The target is arsenate reductase.

Target sequence: MTVSPENEGWVPDACTLPTAQQPTRIAEFDRLFAESARTARRMGPGRLELVLDPVAEPVARDLAARESSCCSFFSFDFATTEAGLVMGVGVPDTYADVLDAFAARADAAIGGPR

Starting minibinder sequence: SEEEKEEIRRRLIKRAKEMLEEAKKNPPPEFFYFRFYPLIGRMKENGVDPKEIEELKRRIKEIKEKHNQ

Co-folded model of the target and the binder:
């Protein structure tokens, strides 16, 4: 990729989701977390694991696919376990702040008063 | 080249300052602040001085707290 002086202010975003769509995508994840997430566990600066209600699998996979297609630093993986559907969320360590923000929304949706 | 890397760093820092100015003018919705985090990732990938990044994070927090008053 070539950067030139006449393109002042141009820097390719790591996430290509148009700004107008960002509130909708955030709300979709918030809804997934609120309706289906049982626990969230941070496994490291670049790794988060959520246990979801298994009925959420189609919605979770669709959101993950859409998010990774526009924000290339995300990786998602899924495993069915006895505890539920485990959704793994990964980013490179340089993007840990993105994962921090993602995890905070999940924690807020799961961990109301306990 | 190192000159191209330096130009990318400069543009990333400039973009961050522009976004900070946008955030100051009107209280933006919460999702606006999420735009900073991928930019920070870009800055780290391109070797922007960590002190610049920490200052950016501090400024973002100050703006959010000011608008929550």

Every structure here, and every rise, fall or lack of change in binding, is computed rather than measured.

## Candidate 1

What happens when the binder takes two leucines, E45L in helix 2 and K57L in helix 3?

Prediction: Computed binding goes down sharply, and no reliable bound arrangement emerges. In the starting design, E45 hydrogen-bonds to target Y95 and K57 forms a salt bridge with target D97. Leucine can make neither interaction, which may explain the drop.

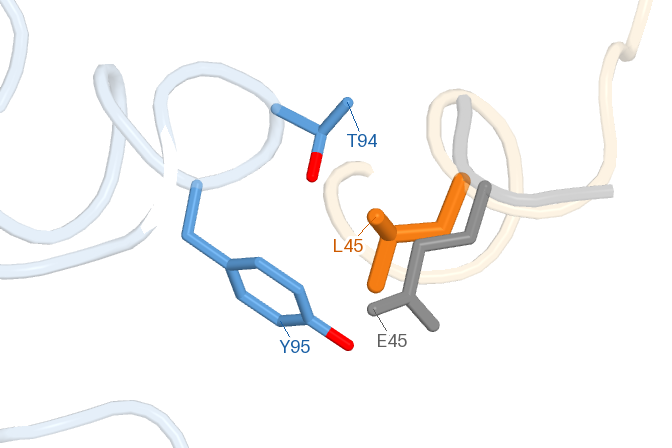
E45L is overlaid on the earlier pose near target T94 and Y95, with the old side chain gray, the new one orange and target residues blue. In every panel, a dashed line is a polar contact in that particular model; the discussion ignores those that don't recur across predictions.

## Candidate 2

How does the binder fare with G41W and E45I, both in helix 2?

Prediction: Again computed binding goes far down, leaving the binder's placement uncertain. G41 only grazes target T94 and Y95, but there may be little room there for tryptophan. Isoleucine also gives up the hydrogen bond to target Y95, so either swap could contribute.

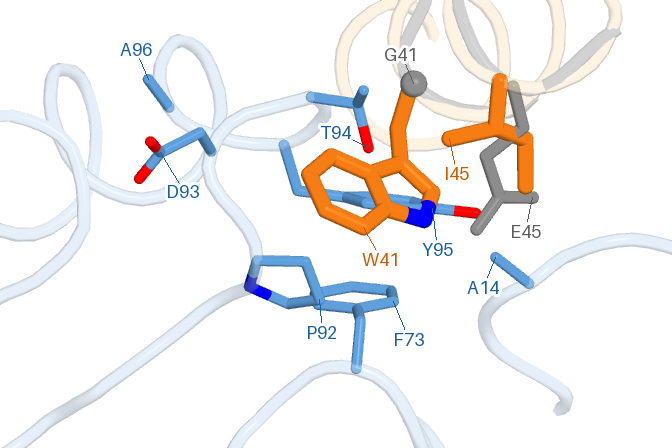
G41W and E45I are overlaid on the earlier pose near target A14, F73, T94 and Y95.

## Candidate 3

What follows from K17E in the binder's helix 1 and P38A in helix 2?

Prediction: Computed binding goes up greatly. Position 17 makes no lasting target contact either way. A38 keeps proline's packing against target F73 but loses target V98, while binder F34 gains packing against target F102, and binder K57 against target D97. Removing a proline may let the helix settle better, though neither swap is tested alone. Both carry forward in the current lead.

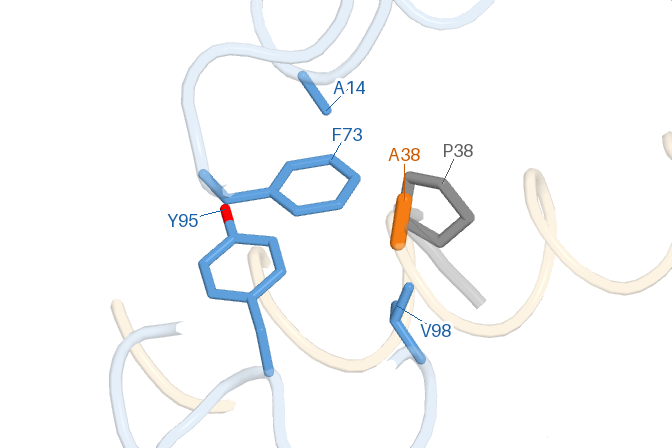
P38A is shown with target A14, F73, Y95 and V98.

## Candidate 4

What do R42H and E45T do in the binder's helix 2?

Prediction: They send computed binding far down. R42 hydrogen-bonds to the backbone of target P12; histidine stays against target A14 but bonds to target Y95 instead. T45 trades glutamate's packing and its bond to target Y95 for a bond to target T94. The shorter side chains find partners, but these appear to be poor substitutes.

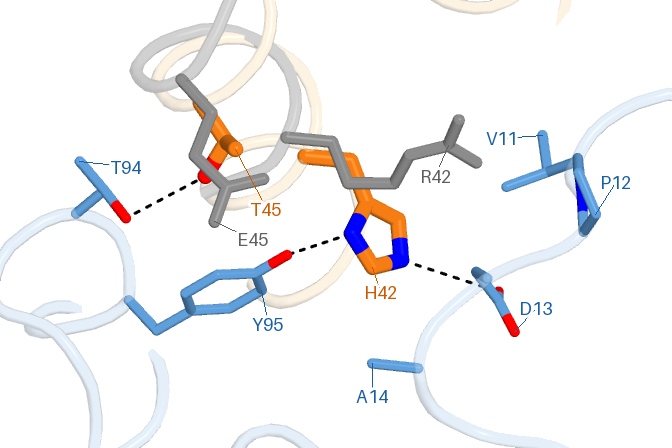
R42H and E45T appear beside target P12, A14, T94 and Y95.

## Candidate 5

Suppose the binder's helix 2 takes F34M and G41Y: what then?

Prediction: Computed binding goes down steeply, with no dependable pose. In the current lead, F34 nestles among target I26, A101, F102 and R105. Flexible methionine may fill that site less well than a ring, and tyrosine at 41 may crowd target T94 and Y95.

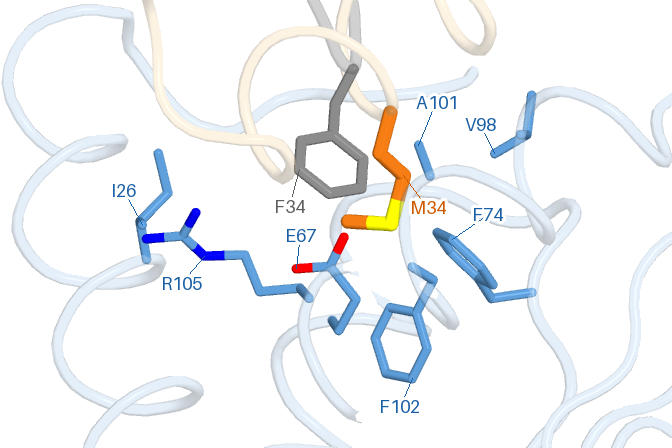
F34M is shown among target I26, A101, F102 and R105.

## Candidate 6

Where do L39R in helix 2 and K57Y in helix 3 take the binder?

Prediction: Computed binding goes a long way down, and the binder cannot be placed with confidence. L39 has no regular target contact, whereas K57 pairs with target D97. Losing that charge pair is a plausible cause, although arginine at 39 might also disturb the binder's own fold.

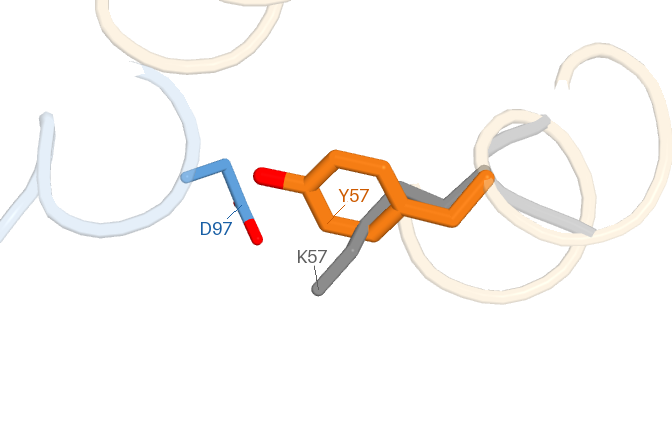
K57Y is overlaid on the earlier pose beside target D97.

## Candidate 7

What about the neighboring swaps E30I and F31V, early in the binder's helix 2?

Prediction: Down goes computed binding, by a wide margin. I30 touches target I26 and R105 but loses the salt bridge to the latter. F31 spans target C15, L17, Q22 and I26, of which the smaller valine reaches only I26. The binder also shifts, and its R42 loses the bond to target P12.

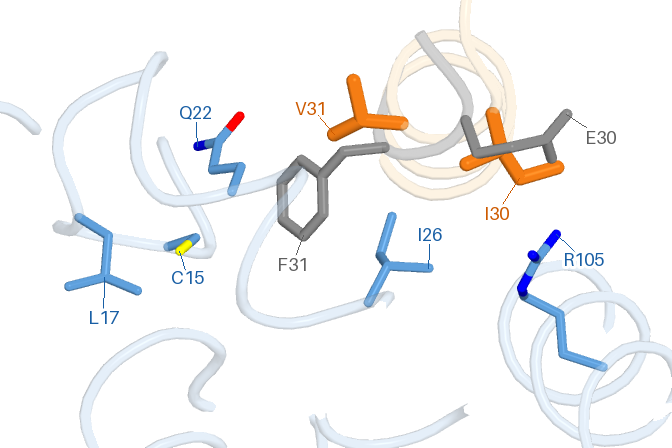
E30I and F31V appear with target C15, L17, Q22, I26 and R105.

## Candidate 8

How does the binder respond to E18A in helix 1 and R35K in helix 2?

Prediction: Computed binding holds about level, and neither swap is kept. Position 18 has no consistent target contact, and both arginine and lysine at 35 merely brush target Q22. That swap also preserves the positive charge, so the target probably sees little difference.

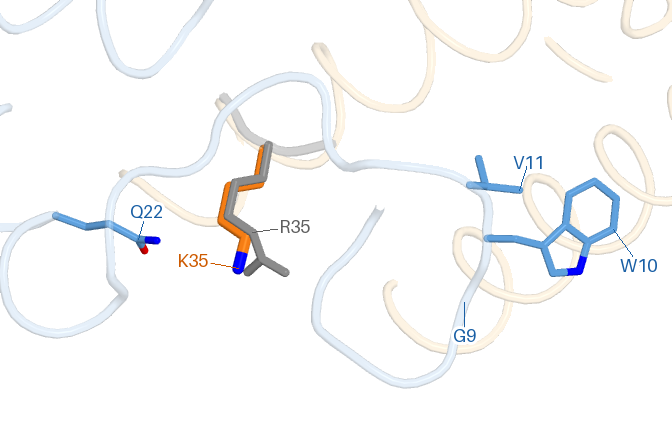
R35K is shown with target G9, W10, V11 and Q22.

## Candidate 9

What comes of F31Y and R42Q in the binder's helix 2?

Prediction: Computed binding goes up. Y31 keeps an aromatic ring against target L17, Q22 and I26, though it loses C15. Glutamine's amide can donate a hydrogen bond as arginine does, and Q42 retains both the target P12 backbone bond and the packing against target A14. These contacts suggest why the swaps are tolerated but do not explain the gain. Both join the current lead.

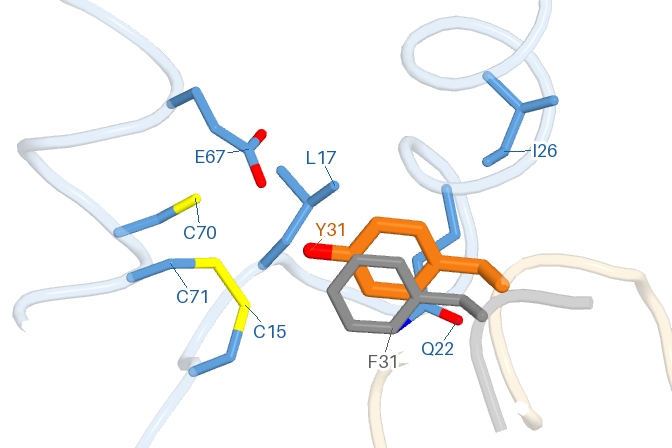
F31Y appears among target C15, L17, Q22, I26 and E67.

## Candidate 10

What is the effect of P29L in a binder loop and K64Q in helix 3?

Prediction: This pair brings computed binding down. L29 makes only a glancing contact with target P23, and position 64 has no steady partner before or after. The contacts offer no clear reason; perhaps proline's rigidity helps shape the loop leading into helix 2.

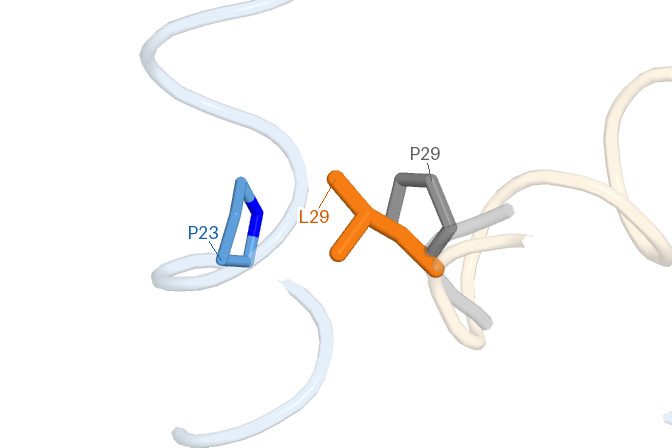
P29L is shown beside target P23.

## Candidate 11

How do Y31D and G41A play out in the binder's helix 2?

Prediction: Computed binding goes down heavily. Short, charged D31 keeps target I26 but loses L17 and Q22, while A41 now presses on target Y95. The pose moves: binder F34 gains target V98, but binder L12 leaves target V11, and binder Q42 leaves target P12 and A14. The missing ring, the added methyl group or both could be responsible.

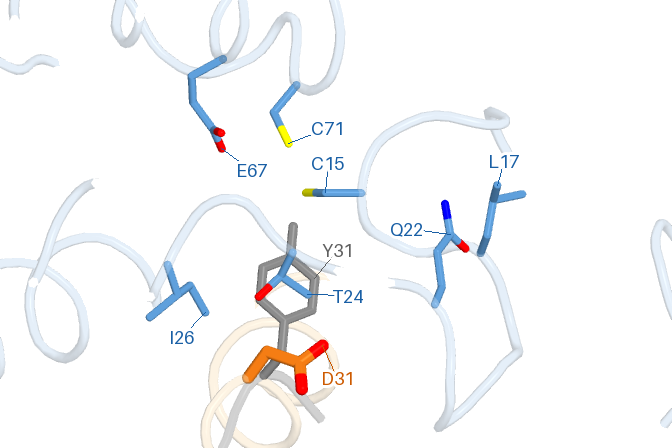
Y31D appears with target C15, L17, Q22 and I26.

## Candidate 12

What if the binder's helix 2 carries F34W and Q42I?

Prediction: Computed binding goes down. The larger W34 keeps target I26 and F102 but exchanges A101 and R105 for F29 and F74. I42 rests against target A14 and Y95 without the backbone bond to P12. Elsewhere the binder picks up contacts with target V3, R25 and I26, while its E45 loses packing against target T94. The new contacts apparently do not repay the losses.

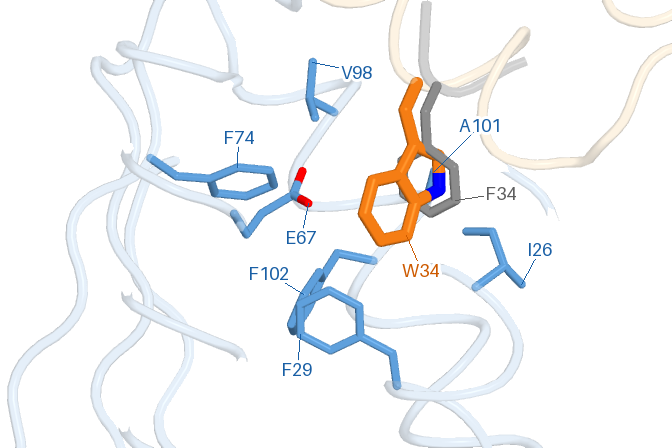
F34W is shown among target I26, F29, F74, A101 and F102.

## Candidate 13

What do E30P and A38Y, both in helix 2, mean for the binder?

Prediction: With these swaps, computed binding goes down. P30 forfeits the salt bridge to target R105. Y38 reaches target A14, F73 and Y95 and bonds to the P12 backbone, while binder Q42 loses its hold on P12 and A14. Tyrosine thus seems to displace a neighbor's interactions. Binder L12 also moves from target V11 to W10.

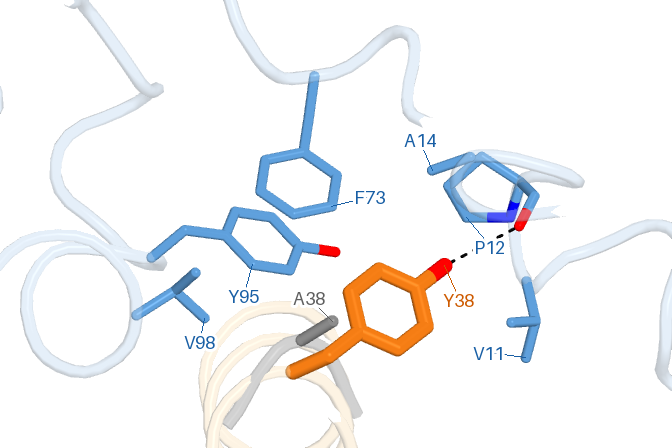
A38Y appears with target P12, A14, F73 and Y95.

## Candidate 14

What happens when R11Q in the binder's helix 1 accompanies Q42I?

Prediction: Computed binding goes down markedly. Q11 lies against target W10, where arginine only skims target E8 and W10. I42 touches target P12, A14 and Y95, but its hydrocarbon side chain cannot hydrogen-bond. Both candidates with Q42I lose ground, suggesting that the backbone bond matters, though neither isolates the swap.

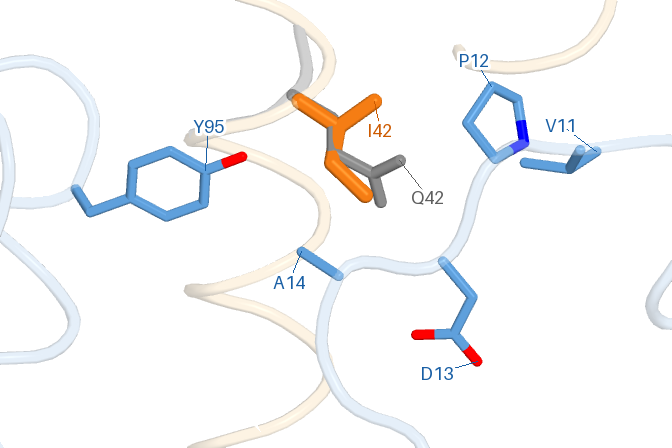
Q42I is shown beside target P12, A14 and Y95.

## Candidate 15

How does the binder do with Y37H in helix 2 and K57E in helix 3?

Prediction: Computed binding goes far down, and no trustworthy pose remains. Y37 normally covers target D97 and V98, which the smaller histidine may do less well. K57E replaces the positive partner of target D97 with a negative charge, probably turning attraction into repulsion.

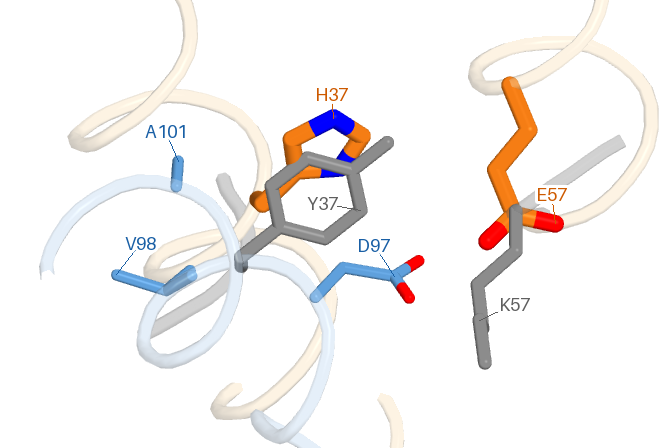
Y37H and K57E appear with target D97, V98 and A101.

## Candidate 16

And if the binder pairs K57E with E45P in helix 2?

Prediction: Here too computed binding goes sharply down, with the binder's position unresolved. Besides the charge reversal near target D97, proline removes the side chain that bonds to target Y95. It also lacks the backbone NH that helices use, so it may distort helix 2.

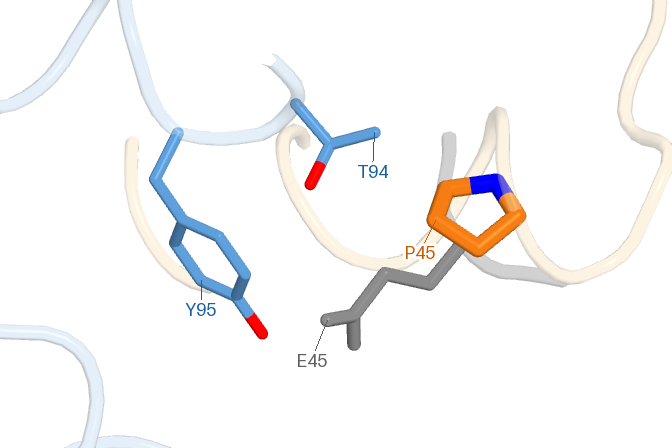
E45P is overlaid on the earlier pose near target T94 and Y95.

## Candidate 17

What results from L12I in the binder's helix 1 and E45I in helix 2?

Prediction: Computed binding goes down. I12 still meets target V11, and I45 still meets target T94 and Y95, but without glutamate's hydrogen bond. Binder Q42 now bonds to target Y95, abandoning target P12 and A14. Packing alone at position 45 seems insufficient to preserve this polar network.

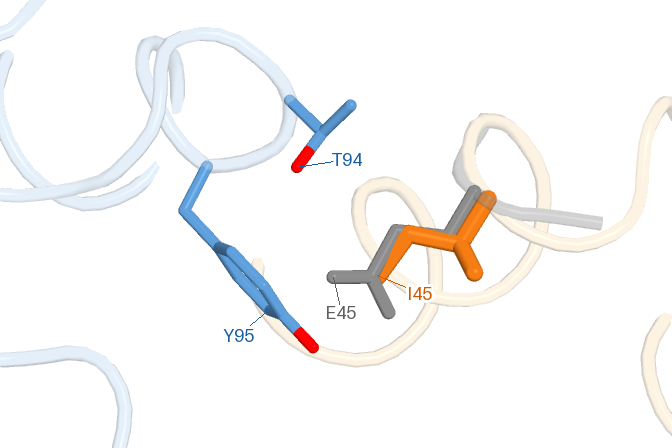
E45I is shown beside target T94 and Y95.

## The resulting design

Candidate 9 is the overall best. It carries K17E, F31Y, P38A and R42Q, and its computed binding is far above that of the start.

Final sequence: SEEEKEEIRRRLIKRAEEMLEEAKKNPPPEYFYFRFYALIGQMKENGVDPKEIEELKRRIKEIKEKHNQ

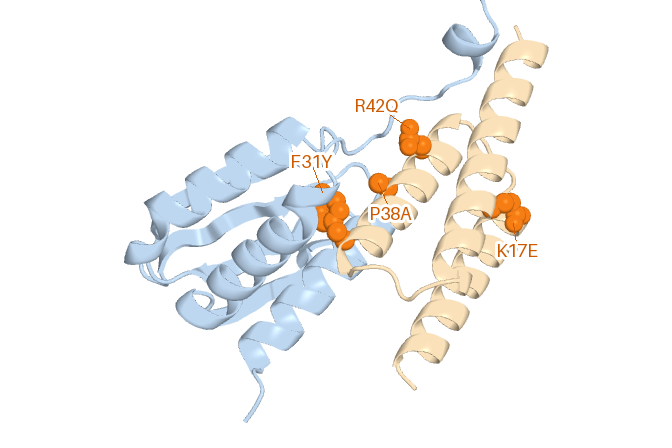
The whole final complex shows the target in pale blue and the binder in pale orange, with side chains that differ from the start as orange spheres.

## What this target wants

The predictions favor a binder whose helix 2 carries most of the interface, with three aromatic side chains: Y31 against target L17, Q22 and I26; F34 among target I26, A101, F102 and R105; and Y37 over target D97 and V98. Small residues are favored alongside them, alanine at 38 against target F73 and glycine at 41. From helix 1, binder I8 and L12 add nonpolar contact with target V11.

Around this packing, the predictions favor matched polar partners. Binder E30 pairs with target R105, and binder K44 and K57 with target D97. Binder Q42 donates a hydrogen bond to the target P12 backbone, and binder E45 accepts one from target Y95.

Because the swaps come in pairs, each single-position preference is an inference. With that caution, the predictions argue against removing the binder's rings at 31 or 34, enlarging 34, 38 or 41, placing proline in helix 2, making 42 or 45 shorter or nonpolar, and giving up the positive charge at 57.